The target was a DNA-binding transcriptional regulator of the XRE family from Salinibacter, or possibly one domain of it. Its binding site consisted of helical surface and the adjoining loops, and the binder was a 94-residue minibinder.

Target sequence: MTDAPPNASHEAPSMTPEDLAERARELREDSGLTQRDLADKIECAPSTISKAENYHEGDGMISARITIIEALTGETIEGPFYG

Starting binder sequence: SLLYFVLLIPGLGVHLKEQGNSFRVIADDREELEESVRLAIKEYYPDKEVEVEQINDHMVNIKFSEKIEPKEFAKAMKKAYKKVKKERAKRASQ

A model of the two together, with the target as the first chain:
């Protein structure tokens, strides 16, 4: 007899820069696009996509991450954002 | 899904939200964002009716009363942003 309570950690957290990077990567991968494919669609350097998807403290990529997310979802995100 | 126009340069993103009259401008730095939007409108759209809404420290929604070419708006924002960054860099080095 196994009585395990369900995990209660299903809440979406506030969007940190790291959360934004992970979300941007997930959306691109779920869309079936390579980083180069996305860079071509947005008309930016592939390195910009790579940097947006790979969080480093203080990297100044908030705008890139948000832009990618909104471009891929067609929806706006409003925050709050920490970073 | 609607057709989108997106421009992304270091520190600034411009996104067409709807059918050619609403834009989202996204930036890393709030002051650069505010100054760039103000300059772009003043220099390139001085006679246009425009609503500007600051959403948070990183985002501004801009709605024109008429359709605006997305590439031209993005170009205006890019020019304004680069001028603001140059001017701020000059002040910081004095």
């Amino acid at each position: 007899m196994t009585d395990a309570p369900p995990n209660a950690s299903h809440e979406a957290p506030s969007m940190t820069p790291e959360d934004l990077a992970e979300r941007a990567r997930e959306l691109r991968e779920d869309s079936g696009l390579t980083q180069r494919d996305l860079a071509d669609k947005i008309e930016c350097a592939p390195s910009t996509i790579s940097k947006a998807e790979n969080y480093h403290e203080g990297d100044g990529m908030i705008s890139a991450r948000i832009t990618i997310i909104e471009a891929l979802t067609g929806e706006t995100i409003e925050g709050p954002f920490y970073g | 899904s609607l057709l989108y126009f997106v421009l992304l340069i270091p520190g600034l993103g411009v996104h067409l939200k709807e059918q050619g009259n609403s834009f989202r401008v996204i930036a890393d730095d709030r002051e650069e964002l505010e100054e760039s939007v103000r300059l772009a409108i003043k220099e390139y759209y001085p006679d246009k009716e425009v609503e500007v809404e600051q959403i948070n420290d990183h985002m501004v929604n801009i709605k024109f009363s008429e359709k605006i070419e997305p590439k031209e708006f993005a170009k205006a924002m890019k020019k304004a942003y680069k001028k603001v960054k140059k001017e701020r860099a000059k002040r910081a080095s004095q």

On the target, Ser63, Ile66, Thr67 and Glu70 lay along one helix, flanked by a patch around Ile42 and Cys44 and a loop running from Thr76 to Phe81. The binder met this surface with strands and loops. All structures and outcomes here were computed, and none was confirmed by experiment. Each mutant was made from the best binder so far, called the working design, and compared with it.

The first mutant, Ala27Ile/Asp28Glu, ranked lower than the start. In a binder loop, Ala27 had only grazed target Ser63, while Asp28 had rested against target Gly60 and hydrogen-bonded to the backbone of Ile62 and Ser63 and to the Ser63 side chain. The mutant could not be placed reliably on the target. Glutamate keeps the charge but adds a carbon, which may have spoiled the bonding geometry, although the bulkier residue at 27 could also have contributed.

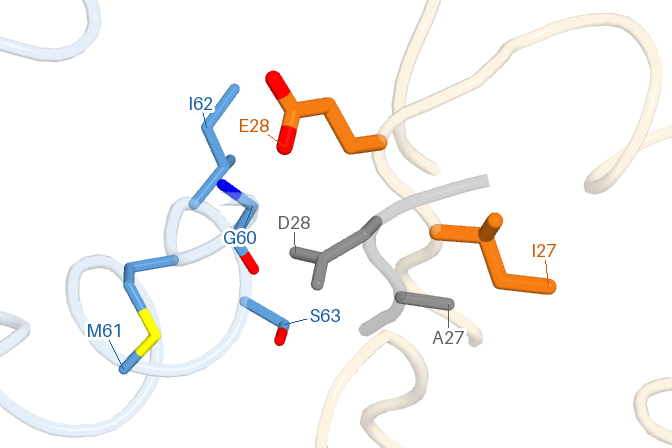
Asp28Glu and Ala27Ile near target Gly60 to Ser63, with old side chains gray, new ones orange and target residues blue. Dashes in these pictures mark polar contacts in a single prediction; some don't hold up in repeat predictions, and the text doesn't count them.

Leu8Phe/Asp28Pro gave a large predicted loss. Leu8, on the binder's first strand, had nestled among target Ile42, Cys44, Thr48, Ala64 and Thr67, and no dependable complex emerged after the change. A rigid ring may have fitted that patch poorly, and proline could not supply the hydrogen bonds of aspartate.

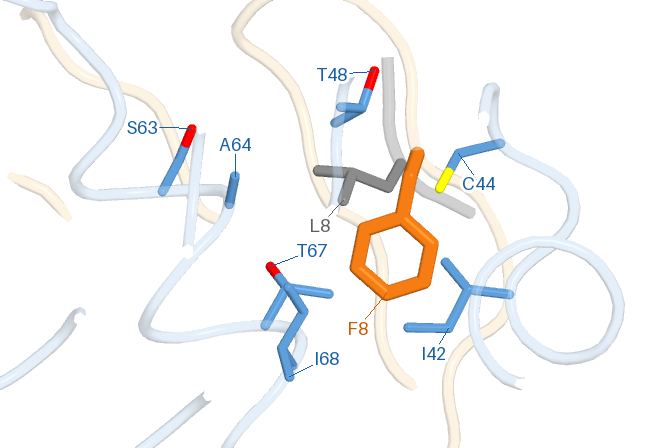
Leu8Phe laid onto the earlier pose, with target Ile42, Cys44, Ala64 and Thr67.

With Ile9Ser/Gln54Phe, the modelled interface improved, and this became the working design. Neither strand position touched the target consistently, before or after. The binder shifted, however: its His15 gained a hydrogen bond to target Thr67, its Met59 met target Glu78, and its Leu8 left target Thr48. The benefit was presumably indirect and could not be assigned to either replacement.

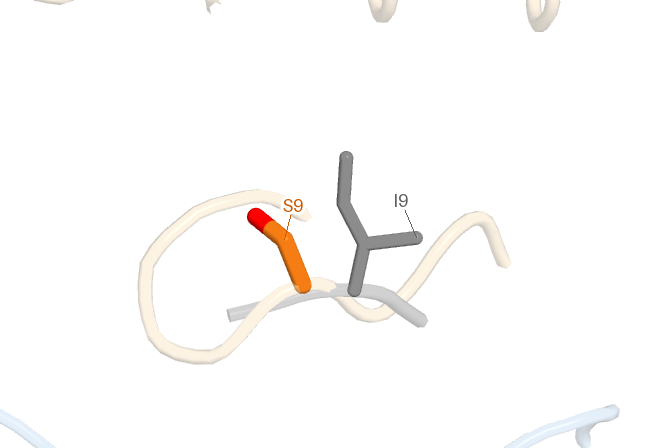
Ile9Ser, with no target residue close enough to be drawn.

Computed binding went down with Leu2His/Val6Leu. Binder Leu2 had leaned on target Thr76, whereas histidine found no lasting partner. Binder Val6 had skimmed target Ile42 and Glu43, and the longer leucine pressed against Glu43. A nonpolar group beside an acidic residue may have been poor compensation for the lost contact.

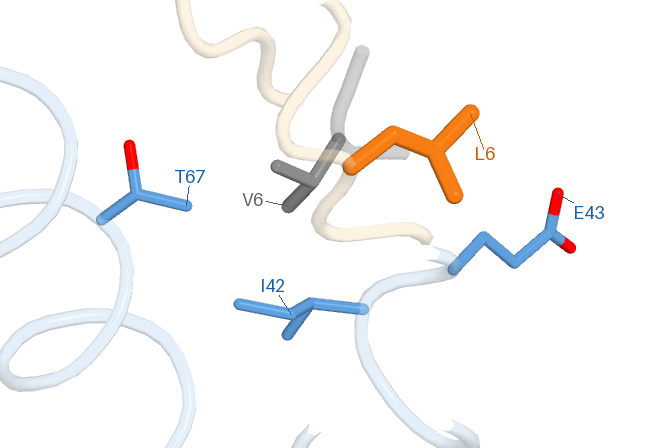
Val6Leu beside target Ile42, Glu43 and Thr67.

Leu3Pro was predicted to bind more weakly. Neither residue at this loop position engaged the target steadily, yet binder His15 lost its hydrogen bond and packing with target Thr67. Proline restricts the backbone, so the effect may have been transmitted through the binder.

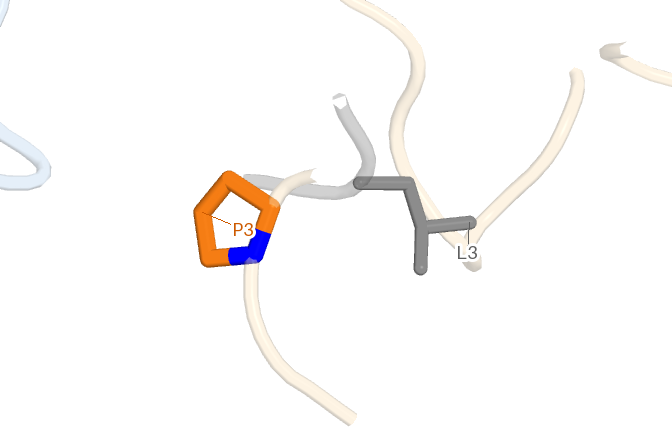
Leu3Pro, with no target residue within drawing distance.

Tyr4Ile/Asp28Ile ranked far lower. Binder Tyr4 had held no regular contact, while Asp28 had still been bonded to target Ile62 and Ser63. The mutant's position on the target was uncertain. Isoleucine has no side-chain hydrogen-bond acceptor, making position 28 the likelier cause.

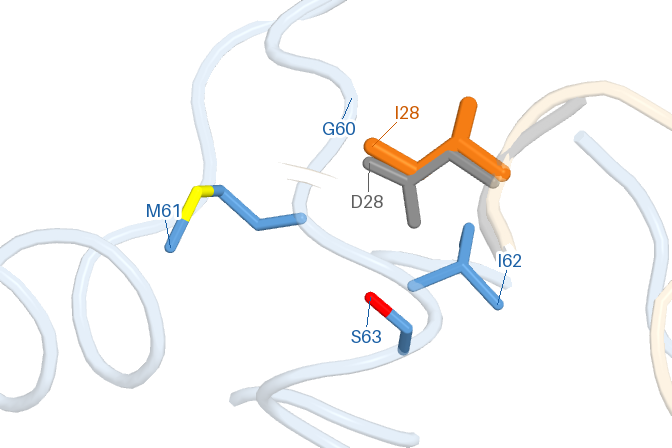
Asp28Ile superimposed on the earlier pose, near target Gly60 to Ser63.

A predicted loss followed Leu7Thr. The leucine had made no stable contact, and threonine only brushed target Ile42 and Glu43. Binder Leu8 regained target Thr48, while binder Met59 lost target Glu78. These small exchanges did not clearly explain the result.

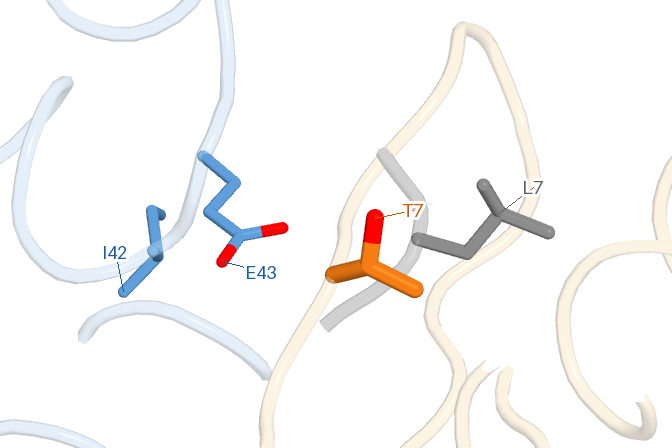
Leu7Thr next to target Ile42 and Glu43.

The modelled interface deteriorated sharply with Ala27Lys/Asp28Leu. The binder loop that had met target Gly60, Ile62 and Ser63 now carried a long positive side chain and a nonpolar one, and no convincing binding arrangement remained. Leucine resembles aspartate in shape, which suggested that the polar atoms mattered, although the lysine's share was unknown.

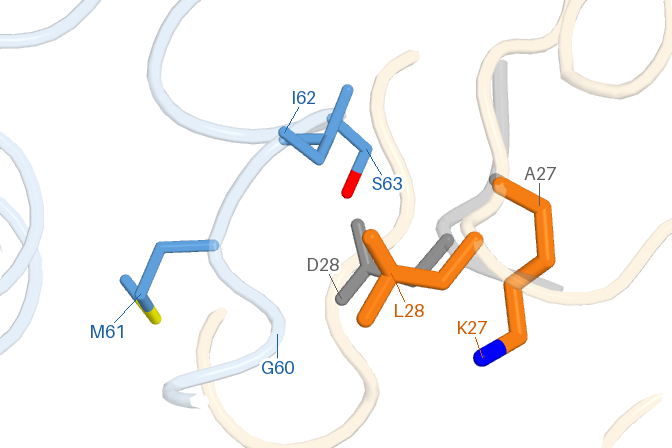
Asp28Leu and Ala27Lys laid onto the earlier pose, with target Gly60 to Ser63.

His15Leu sent computed binding far down. On the binder's second strand, His15 had packed against and hydrogen-bonded to target Thr67 and Glu70. Leucine cannot make those bonds, and the mutant had no reliable placement. In this working design, the bonds may have helped hold the binder in position.

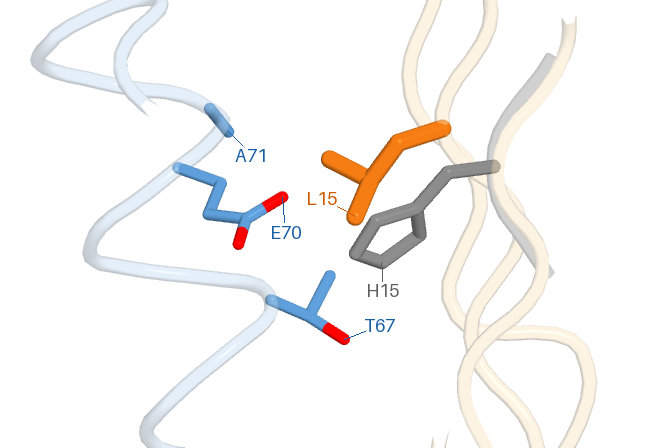
His15Leu facing target Thr67, Glu70 and Ala71.

Tyr4Trp/Leu8Ala/Arg24Lys was predicted to bind much more weakly. Neither Tyr4 nor Leu8 of the binder had a persistent contact in this working design. Its Arg24, however, had formed a salt bridge with target Glu70, lain against Thr76 and hydrogen-bonded to the backbone of Ile77. The mutant gave no well-defined complex. Lysine keeps the charge but lacks arginine's broad array of hydrogen-bond donors, a plausible cause that this triple change could not isolate.

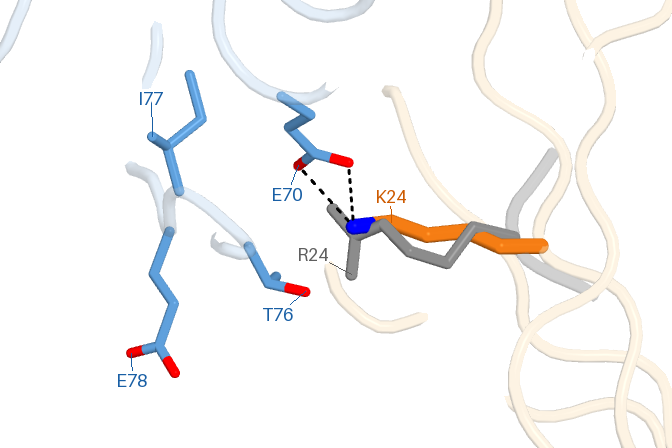
Arg24Lys with target Glu70, Thr76, Ile77 and Glu78.

Tyr4Pro/Asp28Tyr/Asn56Tyr ranked lower. The binder moved, and its position 4 still had no steady partner. Binder Tyr28 lay against target Gly60, Ile62 and Gly83 and bonded to the Gly83 backbone, giving up the aspartate's bonds. Binder Tyr56 traded a hydrogen bond to the backbone of target Glu78 for contact with Gly79 and Pro80. The new aromatic surface apparently did not make up for the lost polar interactions.

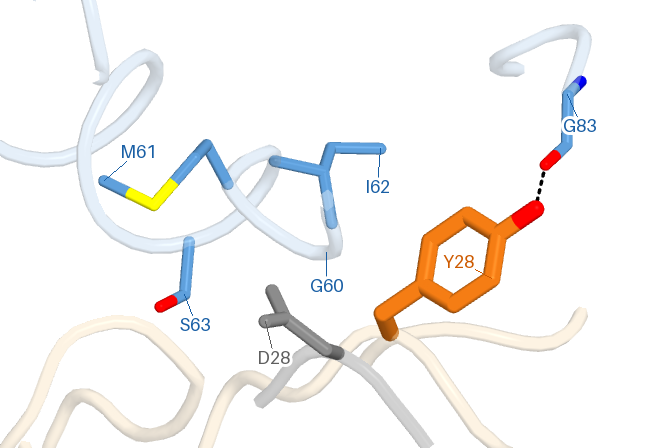
Asp28Tyr among target Gly60, Ile62, Ser63 and Gly83.

Gly13Leu/Ala27Gln brought a large predicted loss. Both original binder residues had lightly touched target Ser63, with the glycine also near target Thr67, and the mutant could not be positioned with confidence. Small residues can let a binder approach a helix closely, so one or both larger side chains may have caused crowding.

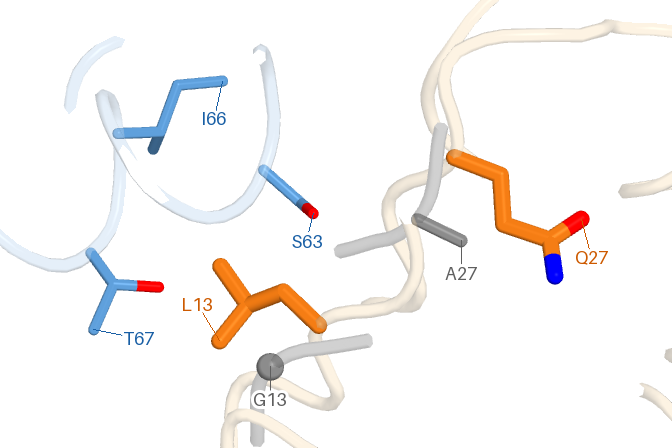
Gly13Leu and Ala27Gln near target Ser63, Ile66 and Thr67.

Leu3Pro/Leu7Thr/His15Leu was predicted to bind more tightly and became the working design. In a shifted pose, binder Pro3 had no regular contact, Thr7 grazed target Ile42, Glu43 and Thr67, and binder Leu15 lay against target Thr67 and Glu70 without histidine's hydrogen bonds. Binder Arg24 exchanged its bond to the backbone of target Ile77 for one to Thr76. Binder Ile26 gained contact with target Thr67, while binder Ile55 and Met59 left target Glu78.

Each of these replacements had ranked lower alone on the same background, His15Leu by a wide margin. Their effects were therefore not additive. Together they may have allowed a seating in which leucine could serve through packing alone.

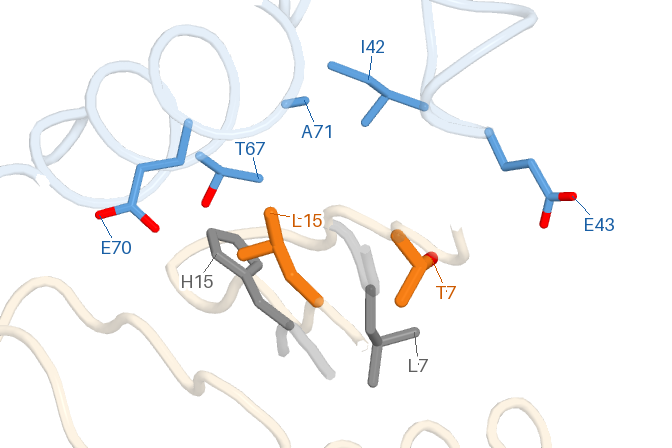
Leu7Thr and His15Leu with target Ile42, Glu43, Thr67, Glu70 and Ala71.

With Leu12His/Leu15Gln, computed binding fell steeply. Binder Leu12 had just reached target Ser63, and binder Leu15 had covered target Thr67 and Glu70. No trustworthy pose was found once both were polar. The new seating may have depended on nonpolar surface along this strand, at either position or both.

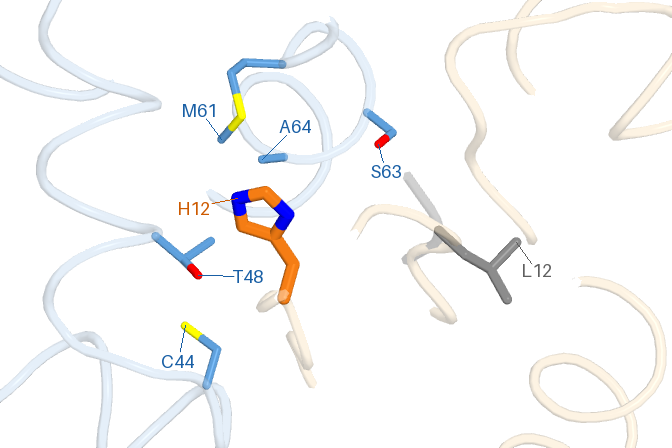
Leu12His overlaid on the earlier pose, near target Cys44, Thr48, Met61, Ser63 and Ala64.

Leu8Val/Gly11Ser/Asn56Gln ranked far below the working design. Binder Leu8 had been back among target Ile42, Cys44, Thr48, Ala64 and Thr67, the backbone of binder Gly11 had bonded to target Ser63, and binder Asn56 had skimmed target Ile77 and Gly79. The mutant's placement was unresolved. Valine may have been too short for the patch, or serine may have disturbed a loop shape suited to glycine.

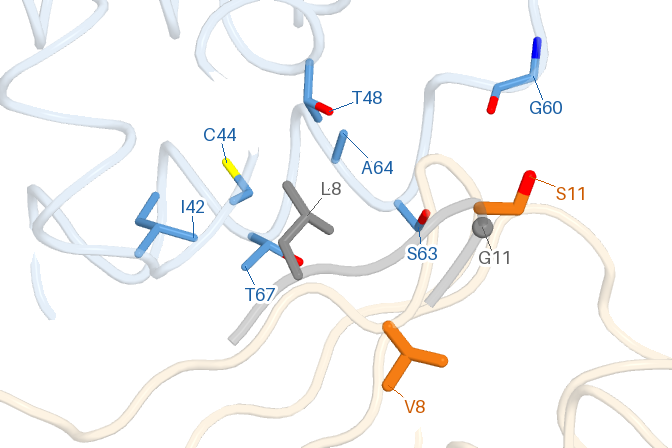
Leu8Val and Gly11Ser laid onto the earlier pose, with target Ile42, Cys44, Ser63, Ala64 and Thr67.

Leu8Pro left computed binding about the same and was not carried forward. Proline kept the contacts with target Ile42, Cys44, Ala64 and Thr67, and touched Ile68 in place of Thr48. Among other adjustments, binder Gly11 gained a backbone hydrogen bond with target Gly60, and binder Met59 lost target Ile66. The patch thus seemed to accept a compact nonpolar ring, so short length alone was a doubtful explanation for the valine mutant.

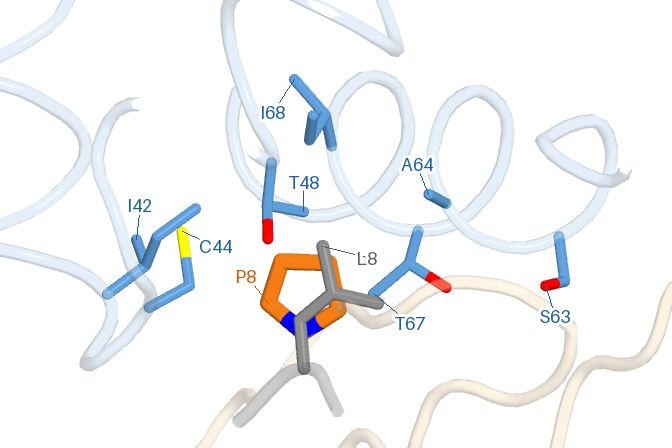
Leu8Pro among target Ile42, Cys44, Ala64, Thr67 and Ile68.

The single replacement Arg24Val caused a large predicted loss. It removed the salt bridge to target Glu70 and the hydrogen bond to target Thr76, leaving no credible complex. Valine has neither the reach nor the charge for these partners. The earlier lysine-containing mutant was consistent with a need for arginine itself, though it did not establish one.

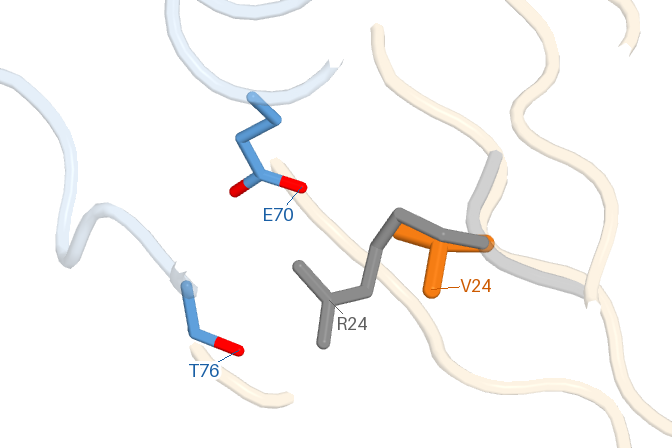
Arg24Val superimposed on the earlier pose, beside target Glu70 and Thr76.

For Leu8Met/Ile26Tyr, the modelled interface deteriorated. Methionine touched the same target residues that proline had. Tyrosine kept the isoleucine's contacts with target Ser63, Ile66 and Thr67, and added packing and a hydrogen bond to Glu70. The contacts did not explain the loss, and showed that an added bond need not improve a design.

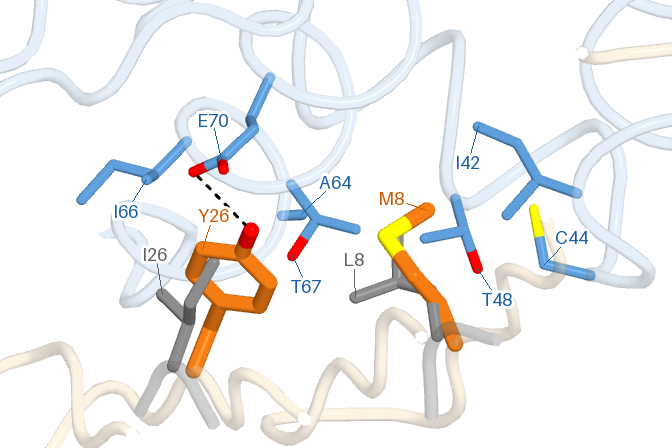
Leu8Met and Ile26Tyr with target Ile42, Cys44, Ile66, Thr67 and Glu70.

Pro10Asp produced a predicted gain and was kept. Neither residue at this loop position contacted the target steadily. Elsewhere, binder Leu8 gained a backbone-to-backbone hydrogen bond with target Ile42, binder Asp28 bonded to the backbone of target Met61, and binder Leu2 reached target Ala71. Removing proline's constraint may have let the loop and neighboring strand settle more favorably.

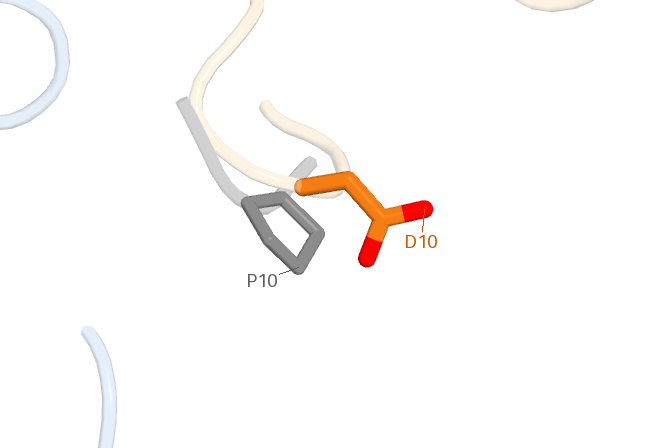
Pro10Asp, with no target residue near enough to be shown.

That mutant was the best design overall. It carried Leu3Pro/Leu7Thr/Ile9Ser/Pro10Asp/His15Leu/Gln54Phe, ranked far higher than the start, and had a confidently predicted interface.

Final binder sequence: SLPYFVTLSDGLGVLLKEQGNSFRVIADDREELEESVRLAIKEYYPDKEVEVEFINDHMVNIKFSEKIEPKEFAKAMKKAYKKVKKERAKRASQ

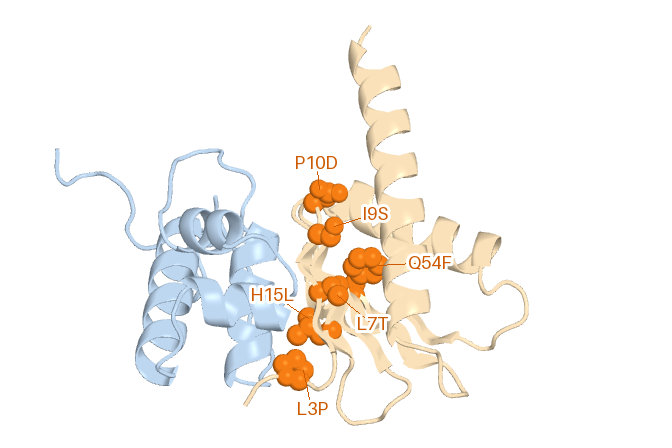
The whole final complex, with the target pale blue, the binder pale orange and side chains that differ from the start as orange spheres.

Against this target, the predictions favored polar anchors at binder positions 24 and 28. Arginine at 24 paired with target Glu70 and bonded to Thr76. Aspartate at 28 bonded to the target backbone from Met61 to Ser63 and to the Ser63 side chain. Every mutant lacking either anchor ranked lower, although Asp28 was never replaced alone.

Around these anchors, the predictions favored mostly nonpolar packing. Leucine at binder position 8, or about equally proline, suited target Ile42, Cys44, Ala64 and Thr67. Binder Ile26 lay on target Ser63, Ile66 and Thr67, while binder His58 and Met59, never varied, covered target Ile66 and Phe81. Binder Leu2, Pro3 and Leu15 gathered around target Ala71, but leucine at 15 was favored only when introduced with Pro3 and Thr7.

The changes to avoid were removal of either anchor and, more tentatively because they came in combinations, larger residues at binder Gly11, Gly13 and Ala27, aromatic rings at 8 and 26, and polar replacements of Leu12 and Leu15 together. Every predicted gain included a position with no steady target contact, so the predictions favored keeping the anchors while adjusting the residues that may set how the binder sits.